# Minibinder edits against a GrpB family protein from Halobacteria

Target, the GrpB family protein (possibly a single domain of it): MSETPIKVVEYNPNWPNQFKSERQRLTTVLNEYTARIEHIGSTAVEGLRAKPIIDITAVVTDLNGLWGDIDKLSAGFGYELSHIPSNWLFLQRTEDSGQSYNLHLIKESSNQWKDDLLFREYLRSYPDVRNEYATVKQEAAESHPNNITEYNAAKNDFCASVLERAKDDDSIQISTRES

Starting binder: MLVKVKEYNVITGIADPAKDQGIVYRIIMAIMREDPDVDDAWVRGVERTKEQSIFRLEGYNENGELVARITIRIKRR

Co-folded model of the target and the binder:
């Protein structure tokens, strides 16, 4: 059972600066193993109500090299393993101020990080869709206030539809290292 | 459909607790390599004392069904 109540708050204009500061910290450990470190999720979309947790994707080009250094993320950087799927890694950190970060280490060959960026860009481009998502999240949090799994499940259909629209929208582009 | 839940109890040791996360990761990857029913694992609890760290994880199959309970004890040596 999730021990932390789910709380959706108004957009905090300091979230981009907190991401930038955390990216700078992460670069000192991850630079040799990653192609890019991106602000993703709802806190990366201006004006969007969100859980106050900064989601970060690090796109990993050298997964084997990275594992030799995984302890550096825990020691001194405060990240704790949370979820270990076969093709990525999910770690979480809460700093002394109470600000939390979700770190997603995703293989460059995976489409997941591209999907995360398309989702972000679509919401940045379409305020009406952004506002609809804010409503969906608020309703999910009210229905499942103490269950992160059910909260995420309640949003799945909406998020999937947004991603499909983003993939079909020629005006929505992301940059990649190879482009 | 009934899904059998396996129990994994792993005991190992290392003096420096800063190495715990790498050890947990490597053990989970070994379990997933040897047991293809385990598609991922979630850390559900961590207990740290002067003598050891205990990590409790749950492993799930591709359908999101619980298939493993994993306890990793890392003793200070």
């Amino acid at each position: 059972m999730s021990e932390t109540p789910i709380k959706v708050v108004e957009y905090n204009p300091n979230w981009p600066n907190q991401f930038k500061s955390e990216r700078q910290r992460l670069t000192t450990v991850l630079n040799e193993y990653t192609a890019r470190i991106e602000h993703i999720g709802s806190t990366a979309v201006e004006g969007l109500r969100a859980k106050p947790i900064i989601d970060i994707t690090a796109v990993v080009t050298d997964l084997n090299g990275l594992w030799g250094d995984i302890d550096k993320l825990s020691a001194g950087f405060g990240y704790e393993l949370s979820h270990i799927p076969s093709n990525w890694l999910f770690l979480q950190r809460t700093e002394d101020s109470g600000q939390s970060y979700n770190l997603h280490l995703i293989k460059e060959s995976s489409n997941q990080w591209k999907d995360d960026l398309l989702f972000r860009e679509y919401l940045r481009s379409y305020p009406d869709v952004r506002n609809e998502y804010a409503t969906v999240k608020q309703e999910a949090a009210e229905s499942h206030p103490n269950n992160i799994t059910e909260y995420n499940a309640a949003k799945n259909d909406f998020c999937a539809s947004v991603l499909e629209r983003a993939k079909d929208d020629d005006s929505i582009q992301i940059s990649t290292r190879e482009s | 459909m009934l899904v059998k839940v396996k129990e994994y109890n792993v005991i190992t040791g290392i003096a420096d607790p800063a190495k715990d996360q790498g050890i947990v990761y490597r053990i989970i990857m070994a379990i997933m390599r040897e047991d293809p029913d385990v598609d991922d694992a979630w850390v559900r609890g961590v207990e740290r004392t002067k003598e050891q760290s205990i990590f409790r994880l749950e492993g799930y199959n591709e359908n999101g069904e619980l298939v493993a309970r994993i306890t990793i004890r890392i003793k200070r040596r």

None of these binders was made or assayed, so all structures and binding effects are predictions.

1. Gln21→Asn, in the binder's first helix, gave a mutant predicted to bind more weakly than the starting design, which remained the incumbent. Gln21 had lain against target Ser74, Glu80 and Leu81, hydrogen bonding to Glu80 and the Leu81 backbone. Asparagine still touched Leu81 but bonded to the target's Tyr79 backbone instead. The shorter amide probably could not span the same site.

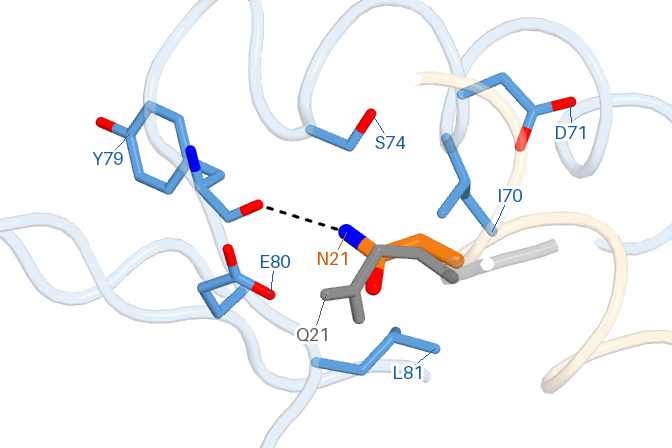
Gln21→Asn near target Ser74, Tyr79, Glu80 and Leu81, with the old side chain gray, the new one orange and target residues blue. Here and below, any dashes link polar atoms that lie close in one sampled model; the text follows the consensus of the predictions, so the two can differ.

2. Gln21→Leu left predicted binding about the same and was not kept. Leucine gave up glutamine's hydrogen bonds and settled against target Ile70, Ser74, Leu81 and Leu91, while binder Met32 shifted from target Ser86 to Ile84. The added hydrophobic contact plausibly offset the lost polar bonds.

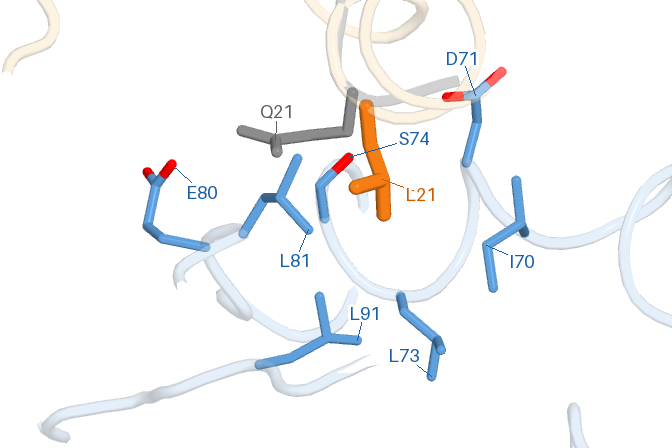
Gln21→Leu with target Ile70, Ser74, Glu80, Leu81 and Leu91.

3. With Met32→Ala, further along the first helix, the binder was predicted to bind much more weakly. Methionine had rested on Ser86 in a target loop, whereas alanine made no lasting contact with the target. A methyl group was apparently too short to bridge the gap. The edit was dropped.

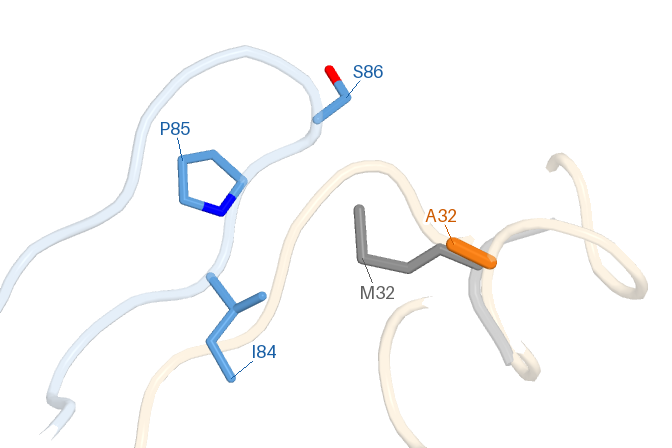
Met32→Ala beside target Ile84, Pro85 and Ser86.

4. The Gln21→His mutant was predicted to bind far more weakly and was discarded. Histidine preserved the packing against target Ser74, Glu80 and Leu81 and hydrogen bonded to Ser74, Glu80 and, through its backbone, Asp71. However, the bond to the Leu81 backbone disappeared, and binder Met32 left target Ser86. Leucine had done without both, so these losses hardly explain the large drop; the rigid, polar ring may have fitted poorly.

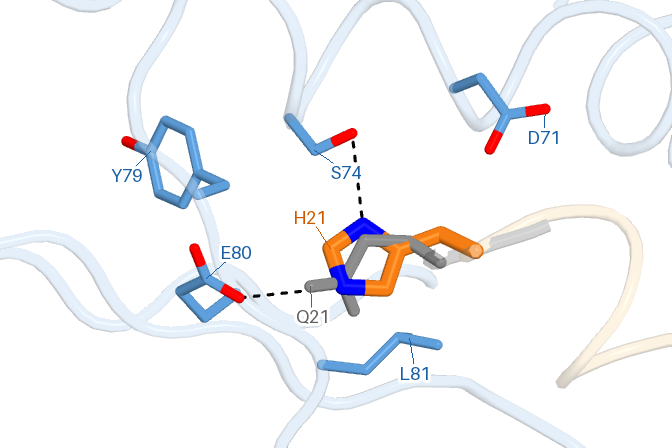
Gln21→His with target Asp71, Ser74, Glu80 and Leu81.

5. Met32→Glu was predicted to bind more weakly than the incumbent, so methionine stayed. In place of firm contact with target Ser86, glutamate only grazed Ile84, Pro85 and Ser86, probably leaving its charge without a partner. Elsewhere, binder Trp42 lost its hydrogen bond to target His83, although binder Arg26 reached target Trp67 and binder Asp39 paired backbones with Ser86.

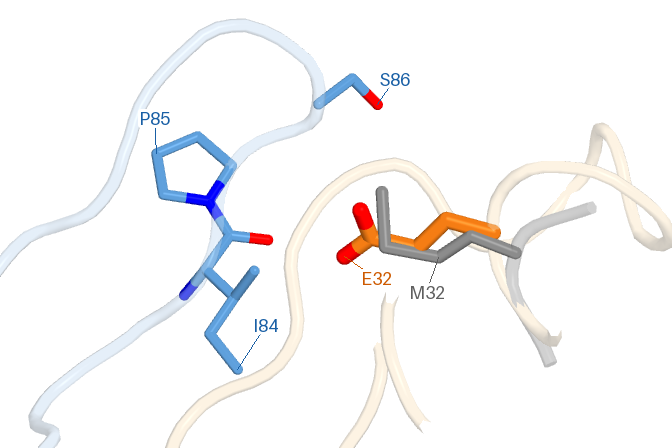
Met32→Glu beside target Ile84, Pro85 and Ser86.

6. Lys19→Ile, in the first helix, made no appreciable difference to predicted binding and was not adopted. Isoleucine leaned on target Asp71, which lysine had only brushed, and binder Gln21 added hydrogen bonds to target Asp71 and Ser74. A hydrocarbon side chain presumably had little to gain beside a carboxylate.

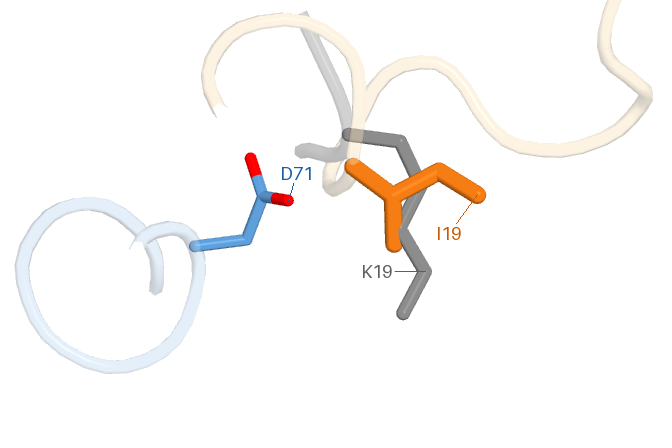
Lys19→Ile next to target Asp71.

7. After Trp42→Glu, in the binder's second strand, predicted binding was essentially unchanged, and the incumbent stood. Glutamate stayed against target His83 but lacked tryptophan's hydrogen bond to it. New bonds from binder Asp39 and Asp40 to the target backbone, at Ser86 and Ile84 respectively, may have compensated.

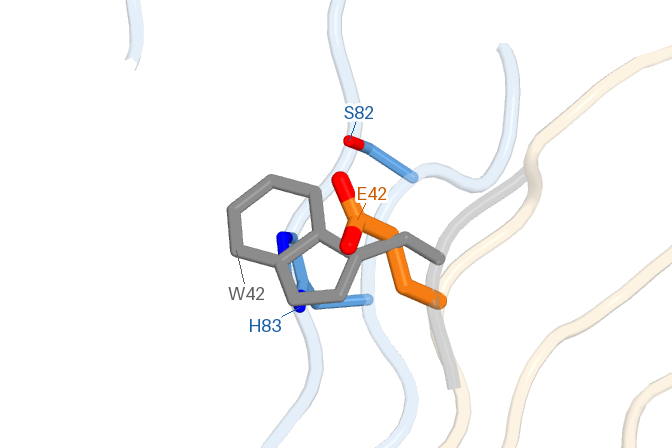
Trp42→Glu with target Ser82 and His83.

8. Arg26→Gln, in the first helix, was predicted to bind about as tightly as the incumbent and was not carried forward. Arginine had skimmed target Trp67 and Gly68, and glutamine had no persistent contact. This peripheral position seemed to contribute little.

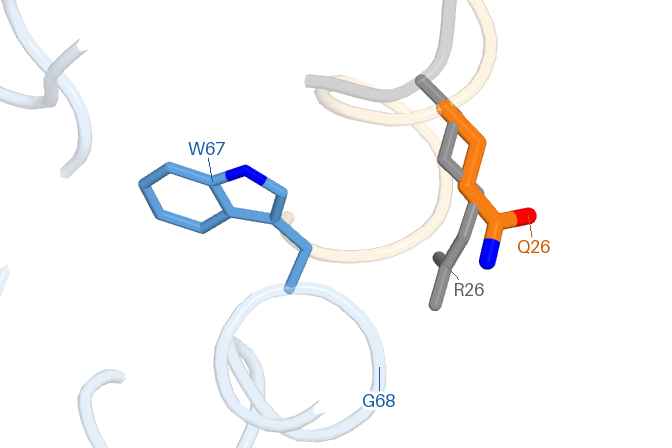
Arg26→Gln near target Trp67 and Gly68.

9. Leu57→Phe, in the binder's third strand, produced a mutant predicted to bind more weakly, and it was set aside. Both side chains made only glancing contact with target Ile84, and binder Asp39 even gained hydrogen bonds to target Ser86. The contacts did not explain the result, though the larger ring may have crowded the binder's own core.

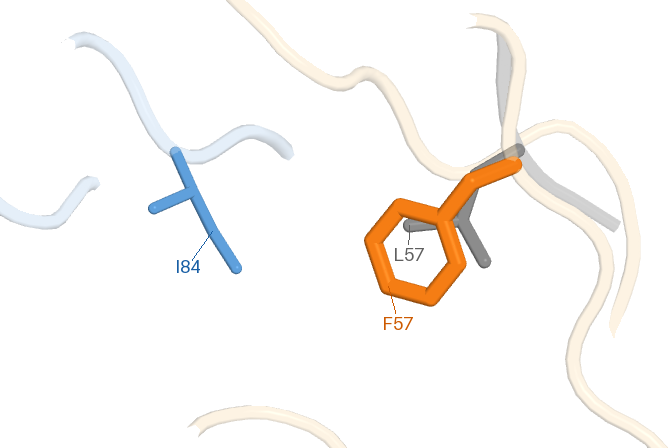
Leu57→Phe near target Ile84.

10. The Trp42→Leu mutant was predicted to bind more weakly, so tryptophan remained. Leucine touched target His83 without hydrogen bonding to it, but so had glutamate, at no evident cost. The difference may have lain with binder Asp40, which here stopped packing against His83. New contacts from binder Met29 to target Trp67 and from binder Asp39 to target Ser86 did not make up the deficit.

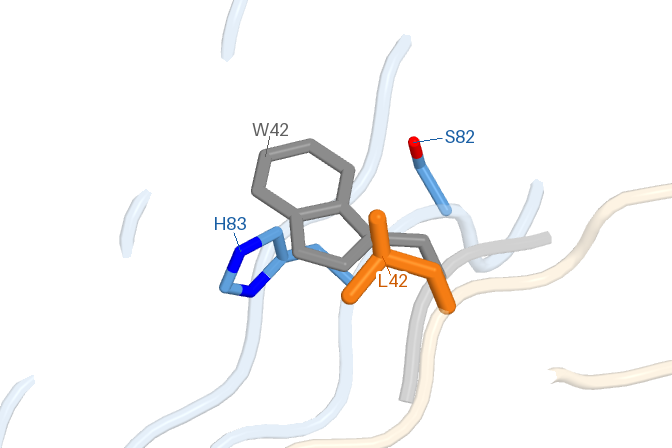
Trp42→Leu with target Ser82 and His83.

11. With Asp40→Tyr, in the second strand, the binder was predicted to bind more weakly, and the edit was rejected. Tyrosine covered target His83 and Pro85, as aspartate had, and binder Trp42 picked up target Ser82, but the hydrogen bond from position 40 to His83 was gone. A small carboxylate was probably the better partner for that histidine.

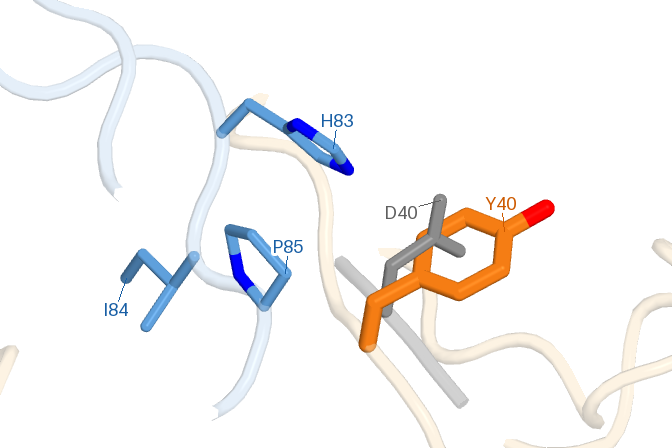
Asp40→Tyr with target His83, Ile84 and Pro85.

12. Met29→Arg, in the first helix, gave a mutant predicted to bind more tightly, which became the incumbent. Methionine had scarcely reached target Ile84 and Ser86; arginine hydrogen bonded to the backbone of Pro85 and Ser86. Its long side chain, tipped with hydrogen bond donors, likely suited the exposed carbonyls where the target strand turns into a loop. Binder Asp39 also paired backbones with Ser86, while binder Met32 lost contact with that residue.

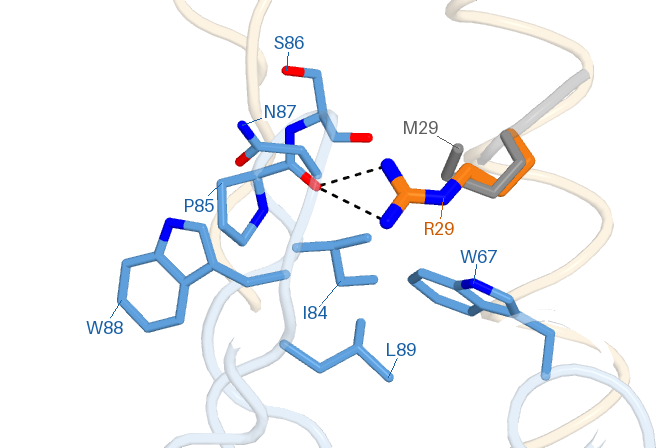
Met29→Arg with target Trp67 and the stretch from Ile84 to Leu89.

13. Arg29→Gln was predicted to bind more weakly than the new incumbent, so arginine was retained. The bonds to the target backbone gave way to faint contact with Ile84, Pro85 and Ser86, although binder Lys19 settled against target Asp71. Glutamine can also donate hydrogen bonds, which suggested that arginine's reach or charge mattered.

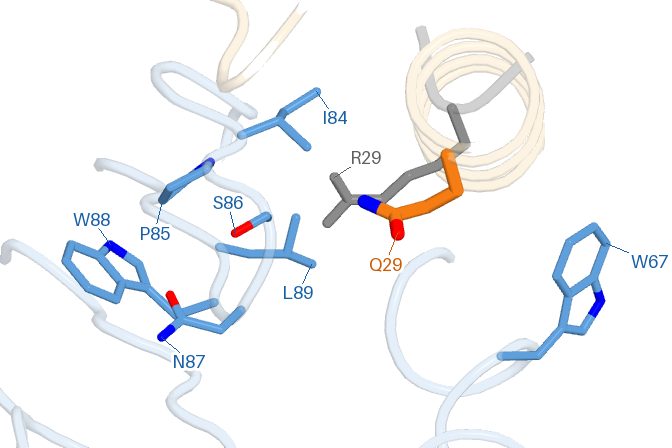
Arg29→Gln with target Trp67 and the stretch from Ile84 to Leu89.

14. The Met32→Gln mutant was predicted to bind more tightly and took over as incumbent, carrying Arg29 with it. Methionine had by then been resting on target Ile84, and glutamine hydrogen bonded to that residue's backbone. Unlike glutamate, tried before Arg29 was present, its amide can donate to a carbonyl, a likely source of the gain. Binder Lys19, Val24 and Tyr25 gained contacts with target Asp71, Leu81 and Leu63, respectively. Meanwhile, binder Gln21 lost its packing against target Ser74, binder Trp42 its bond to target His83, and binder Arg48 its salt bridge with target Glu80.

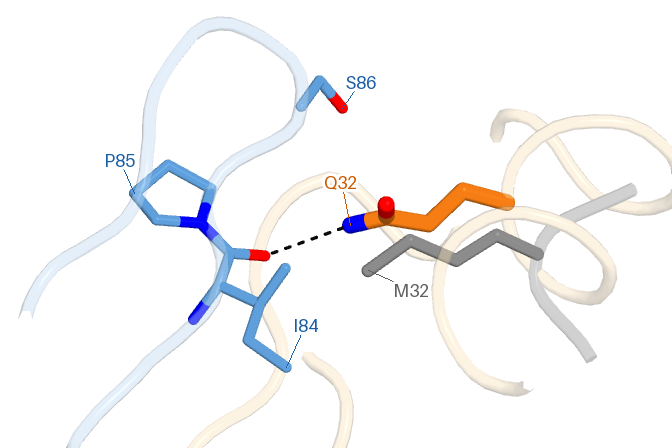
Met32→Gln beside target Ile84, Pro85 and Ser86.

15. Tyr25→Phe, in the first helix, left predicted binding roughly level and was not kept. Removing the hydroxyl ended the bond to the target's Leu63 backbone. The ring still lay against target Trp67, Ile84 and Leu89, though no longer Ile70, and binder Arg26 came away from Trp67. The hydroxyl therefore appeared dispensable.

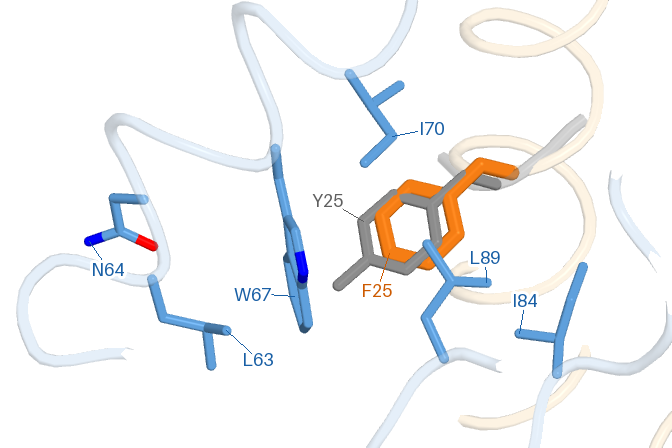
Tyr25→Phe among target Leu63, Trp67, Ile70, Ile84 and Leu89.

16. With Ala18→Gly, in the first helix, predicted binding stayed about the same, and the incumbent held. Alanine had lightly touched target Asp71, Ser74 and Ala75; glycine brushed just Asp71 and Ser74. Binder Arg48 regained its salt bridge to target Glu80, perhaps balancing contacts lost by binder Lys19, Tyr25 and Arg26.

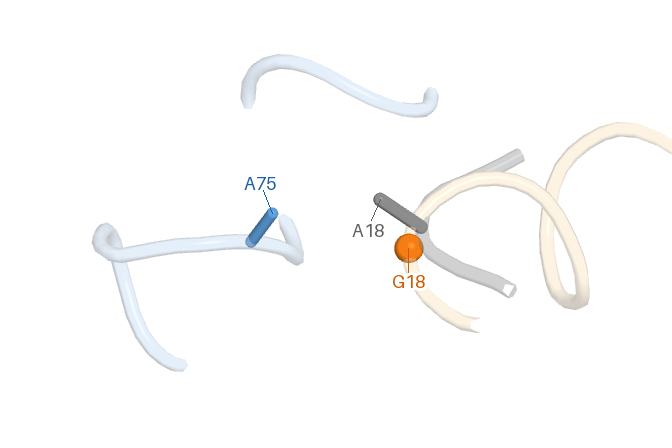
Ala18→Gly near target Ala75.

17. Tyr25→Ile was predicted to bind more tightly and became the incumbent. Isoleucine gave up tyrosine's contacts with target Leu63, Trp67 and Ile84, kept Ile70 and Leu89, and added Leu81. Binder Arg26 again left Trp67. Since phenylalanine had brought no gain, the benefit probably came from a compact, branched side chain fitting these aliphatic residues better than a flat ring.

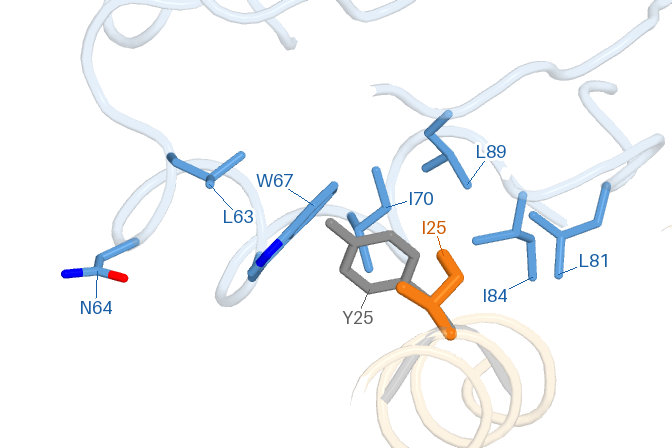
Tyr25→Ile among target Trp67, Ile70, Leu81, Ile84 and Leu89.

The best design combined Tyr25→Ile, Met29→Arg and Met32→Gln. It was predicted to bind much more tightly than the starting binder, and its interface was modelled with confidence.

Final binder: MLVKVKEYNVITGIADPAKDQGIVIRIIRAIQREDPDVDDAWVRGVERTKEQSIFRLEGYNENGELVARITIRIKRR

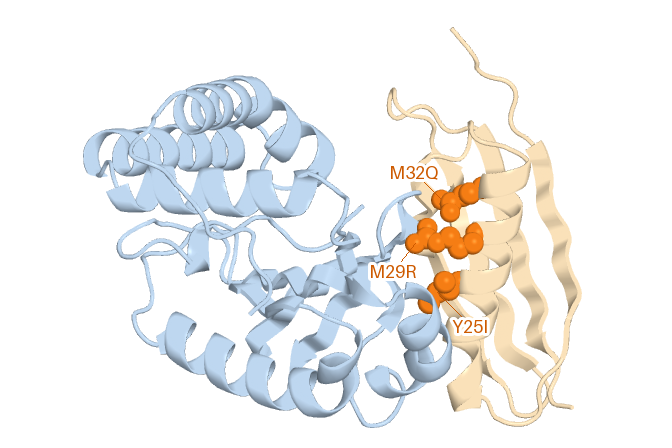
The final complex, with the target pale blue, the binder pale orange and the side chains changed from the start shown as orange spheres.

Overall, the predictions favored a binder that paired its second strand with the target's backbone, through binder Asp39, Ala41 and Val43 opposite target Ser86, Ile84 and Ser82. Beside target His83, they preferred aspartate to tyrosine at binder position 40, and tryptophan or glutamate to leucine at 42.

On the first helix, they favored aliphatic side chains at binder positions 24, 25 and 28 against target Ile70, Leu81, Ile84 and Leu89, with isoleucine ahead of an aromatic ring at 25. Further along, they rewarded donors long enough to reach the target backbone: in the final model, binder Arg29 bonded to target Pro85 and Trp88, and binder Gln32 to target Ile84. Binder position 21 accepted glutamine or leucine, and the edits tried at 18, 19 and 26 mattered little. The predictions argued against asparagine or histidine at 21, glutamine in place of arginine at 29, alanine or glutamate at 32, and phenylalanine at 57.